Design review of an antibody Fv against a Flavobacteriaceae Arm DNA-binding domain-containing protein

Target sequence: MQTSKTFSIIFFTRKSRSHVGKLSIYARITVNGKRSEISLKRSVLSKDWDRAKSRGRGYSNRTRVLNQYLHQSYNQLLDCQKQLLQEGKIVTAQSIKSRYLGEDDNHKILKELVSYHNSNMTSVLKFGTMKNY

Starting heavy-chain and light-chain variable domains: VH: QVQLVESGGGVVQPGRSLRLSCAASGFTFRKDDMHWVRQAPGKGLEWVAVISFNGFNKYYTDSVKGRFTISRDNSKNTLYLQMNTLRAEDTAVYYCARNYSDDDGDVSGELDVWGKGTTVTVSS VL: DIQMTQSPSSLSASVGDRVTITCRASQSIYSELNWYQQKPGKAPKLLIYAASNLQSGVPSRFSGSGSGTDFTLTISSLQPEDFATYYCQQGDTFPWTFGGGTKVEIK

Folding the sequences together gives this model.
């Protein structure tokens, strides 16, 4: 009998209450079947969201800026998980969320490193649902 | 009481630097994107820069790109604008402003709270 | 960048007049248009967000309409405290941009 650890980050949407025809964008972190969710504080027209790819659809400047933000957010969440592992801490959906929001003891150092990395990015990368162990 | 207070303005020569600060109180600063907007004497409003709620994402208007750096310290509830290589055309009142979002993270593109501004004058 | 063209640049009106200010975007911004009031020496104040929603604490004589590229701010009965400069702003796409402003003066 085998068991596996699961870790995934997906982007999903909910209808915006402020703007008809828009979707508010969230990240869902799942660790071993338990979830936490984070608002990314961004929205998108429902016609411009690609559910299958979990990203903005098309090539407009609006979509390019959104997809860059989503890519950076995904990498920031991965970096939170990696930092928790390196520190020997328990990795849970909640501990990753707390690190990402700067609500734990190490948030200052992590924010400085990720901000430097994001300021130097020059390429667009594809997104999707990923699982890590 | 929701409040934003800017500081750090002054009179400087071209090519010099200034750092503006914006102190926030009365709301959960770390949950909202923050912006700088400027207004040259007798002119209209010009959007300058934004920083995301967690500090990781930044965007600038073209005229300041490469010279200005927006930053925030969420533990101190403070927004900053580092302005390098100042030019005469940077002379303006600089406002910090909040992009409101609700408790569920629903957002819109409005600036609902503004500071009173701090004046930057670049002249020889 | 999205250009915001605001008309008129200035107007004179009397207390009680109906005042209409227009704002045109160079491409569709859907309903992502905000209106601000600014009095001399003061910071801007949000009036209308998402084209037509009245900000809390703003008198009901202010209203906004429009979508796509053409937007209107209306003051149904001008009051003495409404003499100010009004700005539209698109919040659809960075860089965000403002209209040139409309100065409303007493006749």
């Amino acid at each position: 009998m085998q068991t596996s650890k699961t870790f995934s980050i997906i982007f999903f949407t909910r209808k915006s209450r402020s703007h008809v025809g828009k979707l508010s964008i969230y990240a869902r972190i799942t660790v071993n079947g338990k979830r936490s969710e984070i608002s990314l504080k961004r929205s998108v027209l429902s016609k411009d969201w690609d559910r299958a790819k979990s990203r903005g659809r098309g090539y407009s400047n609006r979509t390019r800026v959104l997809n860059q933000y989503l890519h950076q957010s995904y990498n920031q969440l991965l970096d939170c998980q990696k930092q928790l592992l390196q520190e020997g801490k328990i990795v849970t959906a909640q501990s990753i969320k707390s690190r990402y929001l700067g609500e734990d003891d190490n948030h200052k150092i992590l924010k400085e490193l990720v901000s430097y990395h994001n300021s130097n990015m020059t390429s667009v990368l594809k997104f999707g649902t990923m699982k890590n162990y | 009481q929701v409040q934003l207070v800017e500081s750090g303005g002054g009179v400087v020569q071209p090519g010099r630097s200034l750092r503006l600060s914006c102190a926030a109180s009365g709301f959960t600063f770390r949950k909202d994107d923050m912006h700088w907007v400027r207004q040259a004497p007798g002119k209209g409003l010009e959007w300058v820069a934004v920083i995301s709620f967690n500090g990781f994402n930044k965007y600038y208007t073209d005229s300041v790109k490469g010279r200005f750096t927006i930053s925030r310290d969420n533990s101190k509830n403070t927004l900053y604008l580092q302005m390098n290589t100042l030019r005469a055309e940077d002379t303006a009142v600089y406002y910090c402003a909040r992009n409101y979002s609700d408790d569920d993270g629903d957002v819109s593109g409005e600036l609902d709270v503004w500071g009173k501004g701090t004046t930057v004058t670049v002249s020889s | 960048d999205i250009q915001m063209t605001q008309s008129p640049s200035s107007l004179s009106a009397s207390v009680g007049d109906r005042v209409t200010i227009t704002c045109r975007a160079s491409q569709s911004i859907y309903s992502e248009l905000n209106w601000y009031q600014q009095k001399p020496g003061k910071a801007p104040k949000l009036l209308i967000y998402a084209a037509s929603n009245l900000q809390s604490g703003v008198p009901s004589r202010f209203s906004g309409s429009g979508s796509g590229t053409d937007f209107t701010l209306t003051i149904s009965s001008l009051q003495p405290e409404d003499f100010a400069t009004y700005y539209c702003q698109q919040g659809d796409t960075f860089p965000w941009t403002f209209g040139g402003g409309t100065k409303v003066e007493i006749k």

The target is an Arm DNA-binding domain-containing protein from Flavobacteriaceae, possibly a single domain of it. In the starting complex, the acidic heavy-chain CDR-H3 meets the target's S16 to H19 loop and its S39 to R42 stretch. CDR-H2 lies along a helical surface that includes target V65, Y69, Q72, Q76 and Y100, while the light chain reaches target K22, L45 and R62.

All structures and binding effects here are model predictions, and none is an experimental finding. Residues are numbered sequentially along each chain, not by an antibody numbering scheme. Each mutant is made from and compared with the reference, the best design up to that point.

Mutant 1. The replacement is heavy-chain K to I at position 58, in CDR-H2, and the modelled interaction gets weaker. K58 only grazes target S115, and I58 makes no consistent contact. Elsewhere, light-chain D92 gains a salt bridge to target K22 and light-chain T93 a hydrogen bond to target R62, while heavy-chain D106 stops resting against target S16. These shifts do not clearly explain the result. The starting design remains the reference.

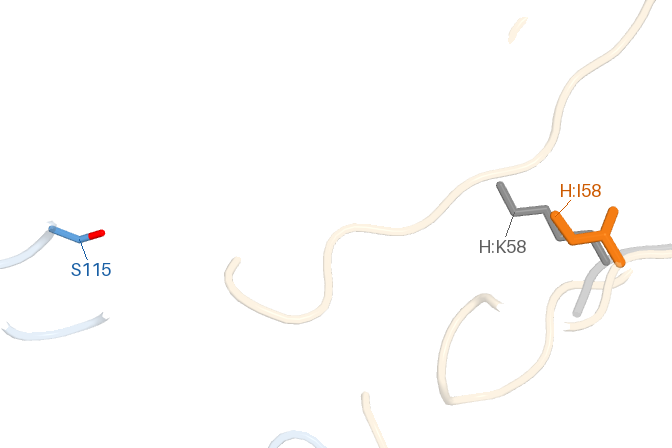
Heavy-chain K to I at position 58 beside target S115, with the old side chain in gray, the new one in orange and target residues in blue. Each close-up shows one of several predicted models, with close polar atoms joined by dashes; the description keeps to bonds found in a majority of the models.

Mutant 2. Heavy-chain G to A at position 55 and N to D at position 57 are combined with light-chain E to D at position 32. The calculation strongly disfavors this mutant and cannot place it reliably on the target. In the reference, G55 just brushes target S115, N57 lies against target Y69 and hydrogen-bonds to Q72, and E32 in CDR-L1 hydrogen-bonds to target H19 and pairs with K22. A shorter acid may not reach those partners, and the heavy-chain replacements may strain CDR-H2 or put charge beside an aromatic ring. Their effects cannot be separated, and none is kept.

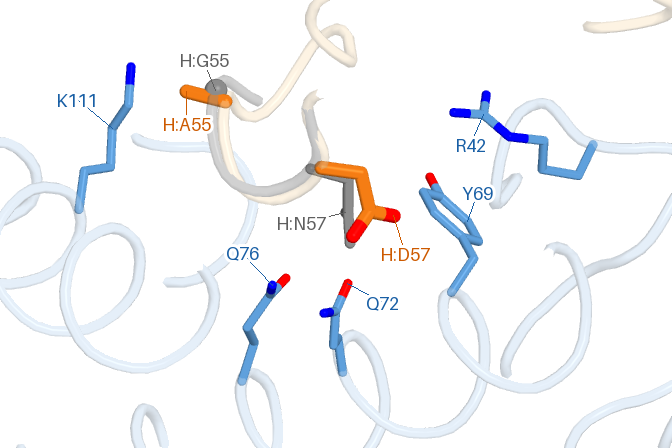
Heavy-chain N to D at position 57 and G to A at position 55, overlaid on the reference pose near target Y69, Q72 and Q76.

Mutant 3. This mutant carries heavy-chain K to D at position 31 and F to V at position 56, plus light-chain F to I at position 94. It scores far below the reference, with no dependable binding pose. K31 in CDR-H1 contacts target K41 through a backbone hydrogen bond, which need not depend on its side chain. F56 covers target Q76, Y100 and K111, and F94 in CDR-L3 rests on target V65. Trading both rings for smaller branched side chains plausibly costs buried surface, although no single replacement can be blamed. The reference stands.

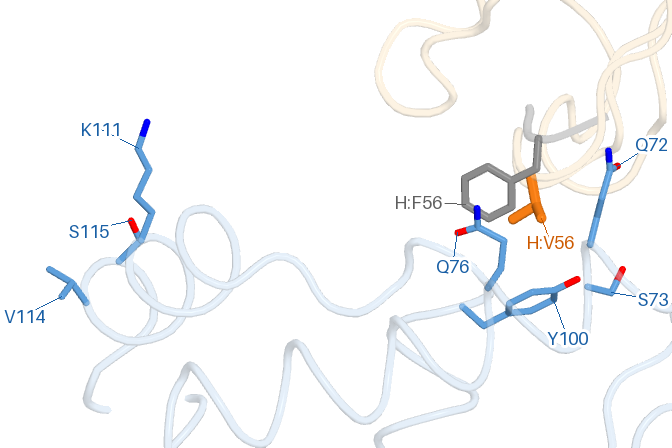
Heavy-chain F to V at position 56, with target Q72, Q76, Y100 and K111 among the surrounding residues.

Mutant 4. Heavy-chain D to Y at position 106, in CDR-H3, is predicted to weaken binding greatly. In the reference, D106 hydrogen-bonds to target S16, S18 and S24 and to the backbone of R17 and S18. A compact carboxylate suits this cluster of hydroxyls and backbone amides, whereas a bulky neutral ring probably neither fits nor accepts the same bonds. The mutant's position on the target is uncertain, and D106 stays.

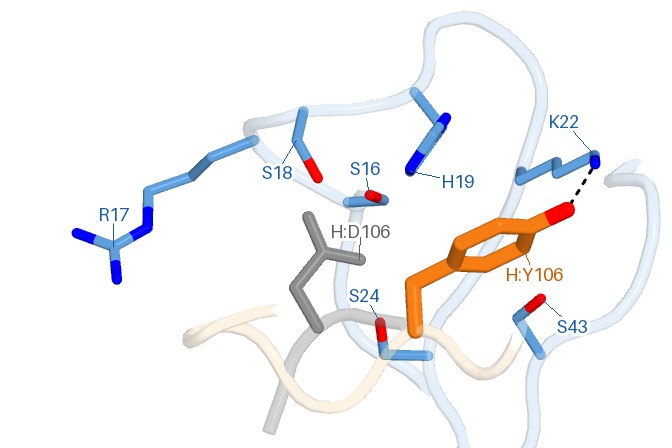
Heavy-chain D to Y at position 106 among target S16, R17, S18, H19 and S24.

Mutant 5. With heavy-chain F to I at position 56, heavy-chain D to S at position 106 and light-chain T to S at position 93, the modelled interaction gets weaker. I56 touches target Q72 and Q76 but lacks the ring's contacts with Y100 and K111. S106 only skims target R17, S18 and S24, without the aspartate's hydrogen bonds. S93 keeps the threonine's contact with target R62. Heavy-chain S108 also leaves target H19, and light-chain Y30 leaves R62. The losses at positions 56 and 106 are the likeliest causes, though neither is isolated. The reference is unchanged.

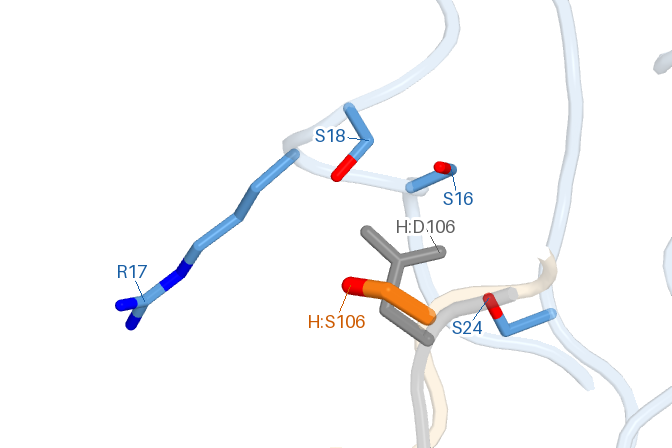
Heavy-chain D to S at position 106, with target S16, R17, S18 and S24.

Mutant 6. The only replacement is heavy-chain G to S at position 105, and it is heavily disfavored by the calculation. G105 makes a backbone hydrogen bond to target S39, while the serine mutant has no trustworthy pose. Glycine probably allows a backbone shape or a close approach that even a small side chain prevents. G105 is retained.

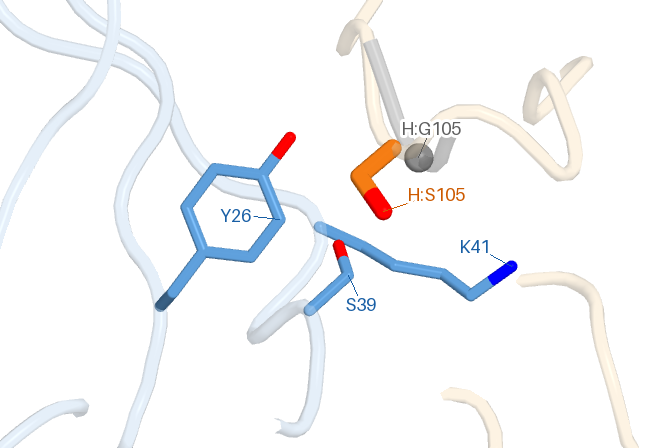
Heavy-chain G to S at position 105 near target Y26, S39 and K41.

Mutant 7. Heavy-chain S to T at position 52 and F to K at position 56 accompany light-chain Y to N at position 30. Predicted binding is much weaker, and the model settles on no reliable arrangement. In the reference, S52 lightly touches target Y69, and Y30 in CDR-L1 lies against target L45 and R62. Lysine at position 56 would remove the ring from target Y100 and bring positive charge near target K111. That is a plausible cause, but this combination cannot establish it. None of the replacements is adopted.

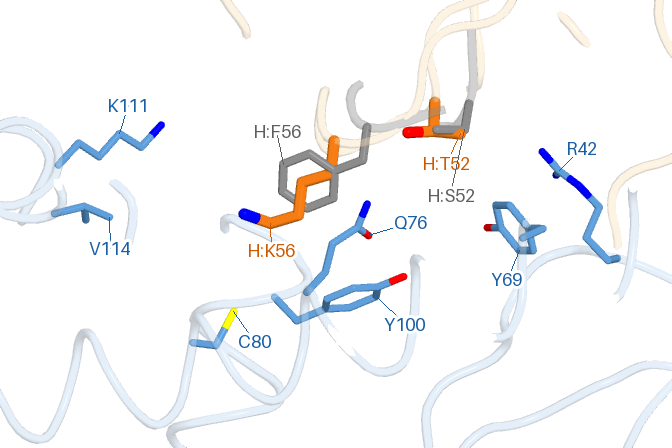
Heavy-chain F to K at position 56 and S to T at position 52, with target Y69, Q76, Y100 and K111.

Mutant 8. Here heavy-chain F to A at position 53 and F to Y at position 56 join light-chain D to G at position 92. The mutant scores well below the reference and cannot be positioned with confidence. Alanine removes the ring that lies against target L40 and K41, and glycine removes the carboxylate that pairs with target R62. Either loss could matter, so the result says little about the added hydroxyl at position 56. The starting design is still the reference.

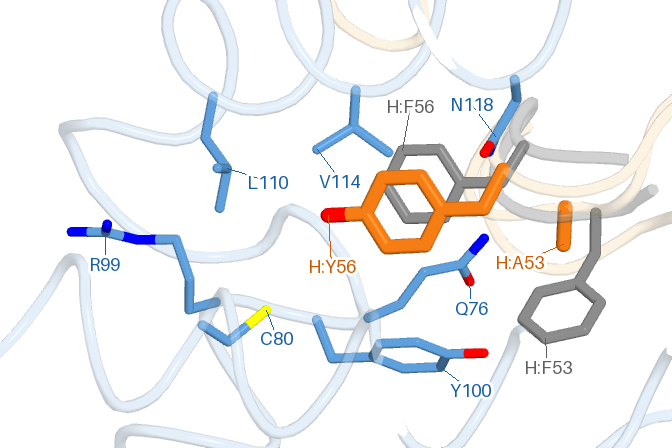
Heavy-chain F to Y at position 56 and F to A at position 53, with target residues including Q76, R99 and Y100.

Mutant 9. Heavy-chain N to F at position 57, in CDR-H2, is predicted to strengthen binding. N57 touches target Y69 and hydrogen-bonds to Q72, whereas F57 gives up that bond and lies across Q68 and Y69. This helix face appears to reward a broad nonpolar ring more than a small amide. Light-chain F94 also gains a backbone hydrogen bond to target N61. The predicted gain comes despite lost contacts between heavy-chain G105 and target S39, heavy-chain S108 and target H19, and light-chain Y30 and target R62. This mutant becomes the reference.

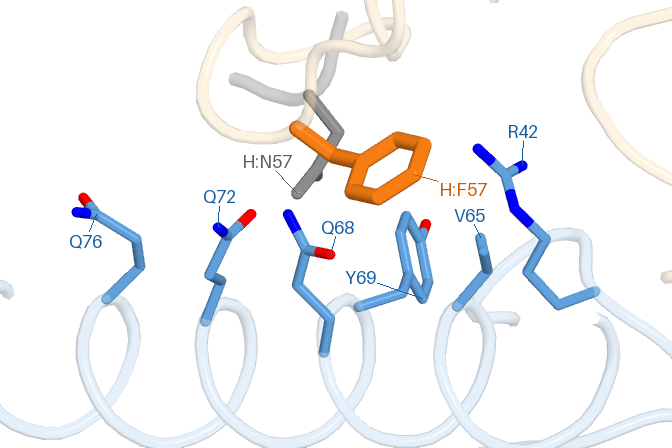
Heavy-chain N to F at position 57, with target V65, Q68, Y69 and Q72.

Mutant 10. Light-chain Y to F at position 30 is disfavored by the calculation. Y30 rests on target L45. F30 keeps that contact and adds K22, and light-chain E32 now leans against target H19. The added contacts do not explain the outcome, though a polar group may be preferable at this charged edge. The reference keeps Y30.

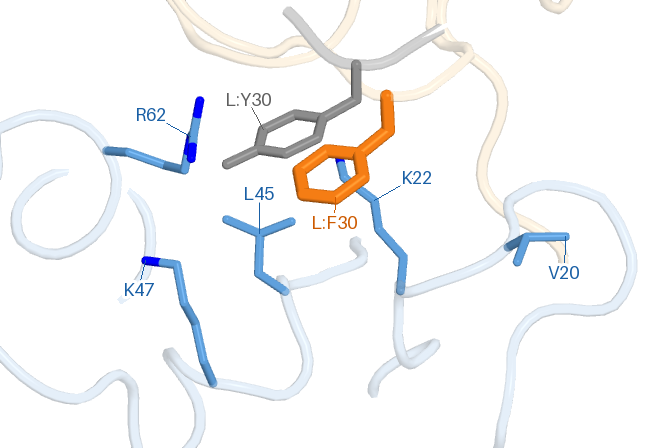
Light-chain Y to F at position 30 near target K22, L45 and R62.

Mutant 11. The light chain takes Y to N at position 30, T to Q at position 93 and F to Y at position 94, and the modelled interaction gets much stronger. Where T93 leans on target R62, the longer Q93 reaches N61 with a hydrogen bond. N30 only grazes target L45 and R62. Y94 merely brushes target N61 and V65, losing the phenylalanine's backbone bond to N61 and firmer contact with V65.

CDR-H3 also shifts: heavy-chain D102 hydrogen-bonds to target H19, D104 takes over the bond to target S16 from D106, and V107 no longer presses on target K41. More polar light-chain loops may let the Fv sit better, but the contacts do not fully explain so large a change, and the credit belongs to the set. The presence of N30 here shows that it does not by itself rule out a good predicted fit, despite mutant 7. All three replacements enter the reference.

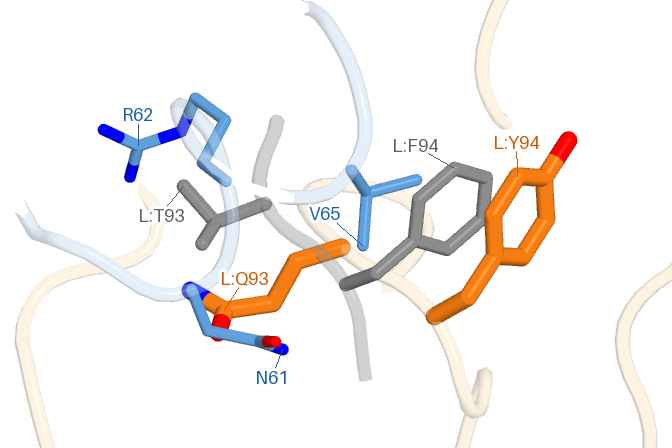
Light-chain T to Q at position 93 and F to Y at position 94, with target N61, R62 and V65.

Mutant 12. With light-chain D to E at position 92, in CDR-L3, the design scores below the reference. D92 forms a salt bridge with target R62, and the longer E92 keeps it, lies along R62 and also pairs with K22. Heavy-chain S101, D104 and D106 gain hydrogen bonds to target K41, Y26 and S16, respectively. However, heavy-chain F57 leaves target Q68, and D102 and D104 lose their bonds to target H19 and S16. The extra salt bridge may come at the price of a less favorable overall fit. D92 stays.

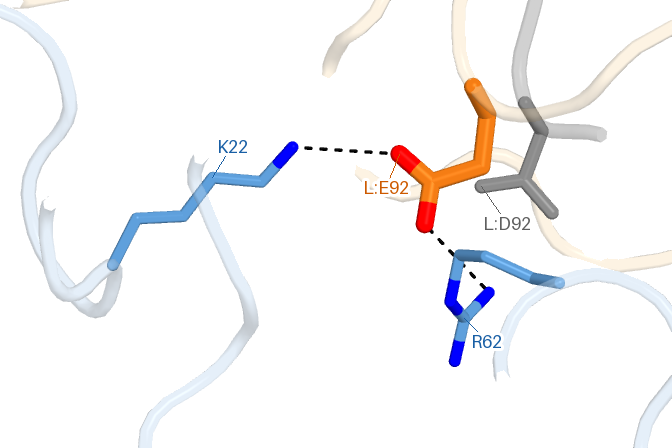
Light-chain D to E at position 92, with target K22 and R62.

Mutant 13. Heavy-chain N to L at position 54, in CDR-H2, is favored by the calculation. The asparagine's hydrogen bond to target Y100 gives way to leucine contact with both Y100 and L101, and heavy-chain D103 gains a backbone hydrogen bond to target R17. As at position 57, covering nonpolar surface seems to be worth more than an amide's hydrogen bond. L54 is carried into the reference.

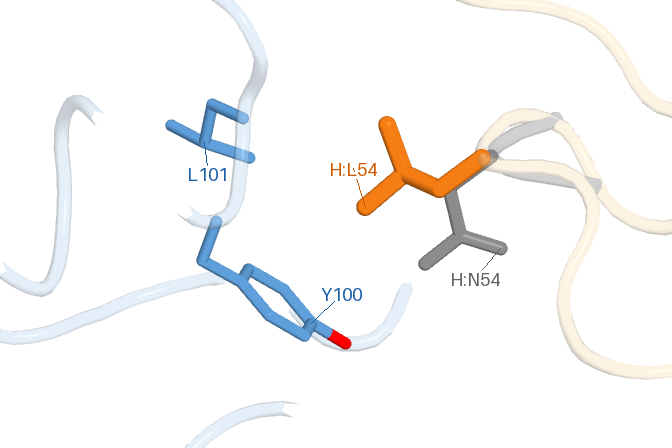
Heavy-chain N to L at position 54, with target Y100 and L101.

Mutant 14. Heavy-chain L to F at position 54 is predicted to weaken binding. F54 keeps target Y100 but touches Y69 in place of L101. Heavy-chain F53 gains contact with target L40, while F56 loses Y100, and D104 and G105 lose backbone hydrogen bonds to target S18 and K41. The larger ring probably crowds its neighbors, suggesting that this position needs nonpolar character at a moderate size. L54 remains.

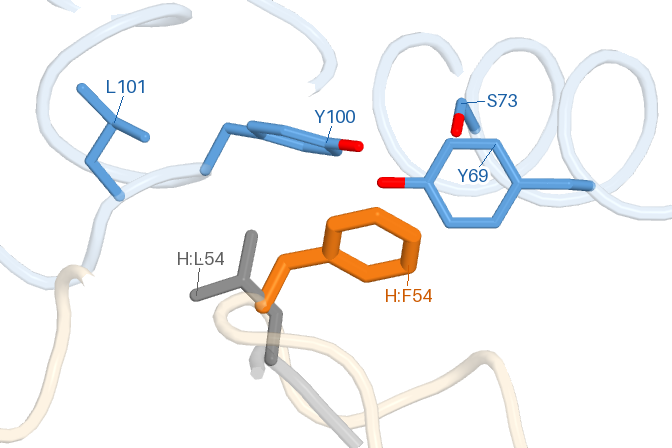
Heavy-chain L to F at position 54, with target Y69, S73, Y100 and L101.

The best design overall is mutant 13, which scores far above the start and has a confidently predicted interface. It carries heavy-chain N to L at position 54 and N to F at position 57, with light-chain Y to N at position 30, T to Q at position 93 and F to Y at position 94.

Final sequences: VH: QVQLVESGGGVVQPGRSLRLSCAASGFTFRKDDMHWVRQAPGKGLEWVAVISFLGFFKYYTDSVKGRFTISRDNSKNTLYLQMNTLRAEDTAVYYCARNYSDDDGDVSGELDVWGKGTTVTVSS VL: DIQMTQSPSSLSASVGDRVTITCRASQSINSELNWYQQKPGKAPKLLIYAASNLQSGVPSRFSGSGSGTDFTLTISSLQPEDFATYYCQQGDQYPWTFGGGTKVEIK

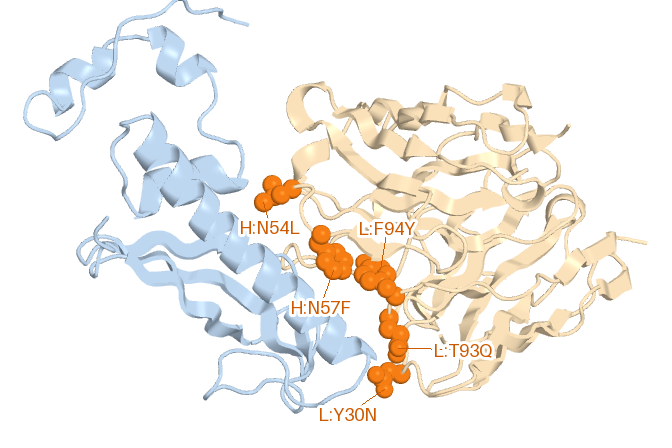
The whole final complex, with the target in pale blue, the binder in pale orange and the side chains that differ from the start as orange spheres.

On the target's helical surface, from V65 to Q76 and at Y100 and L101, the predictions favor nonpolar cover from CDR-H2. That means leucine rather than asparagine or phenylalanine at heavy-chain position 54, and phenylalanine at 57, flanked by F56 and Y59. Heavy-chain F56 is worth keeping, although it is only ever replaced in combinations, and F53 adds contact with target K41.

On the target's basic and serine-rich surface, the predictions favor compact acids and a close-fitting backbone. In the final model, heavy-chain D104 holds target S16, R17 and S18, D106 bonds to S24, and G105 and V107 make backbone bonds to K41. Salt bridges join heavy-chain D33 to target R42, heavy-chain R30 to E103, light-chain E32 to K22 and light-chain D92 to R62. Near target N61 and R62, polar light-chain N30, Q93 and Y94 are favored as a set.

The calculations argue most strongly against serine in place of heavy-chain G105 and tyrosine in place of D106. They also disfavor isoleucine at heavy-chain position 58, phenylalanine at light-chain position 30 and the longer acid at light-chain position 92. On this target, an added local contact does not reliably mean stronger predicted binding, so each replacement is best judged together with its effect on CDR-H2 and CDR-H3.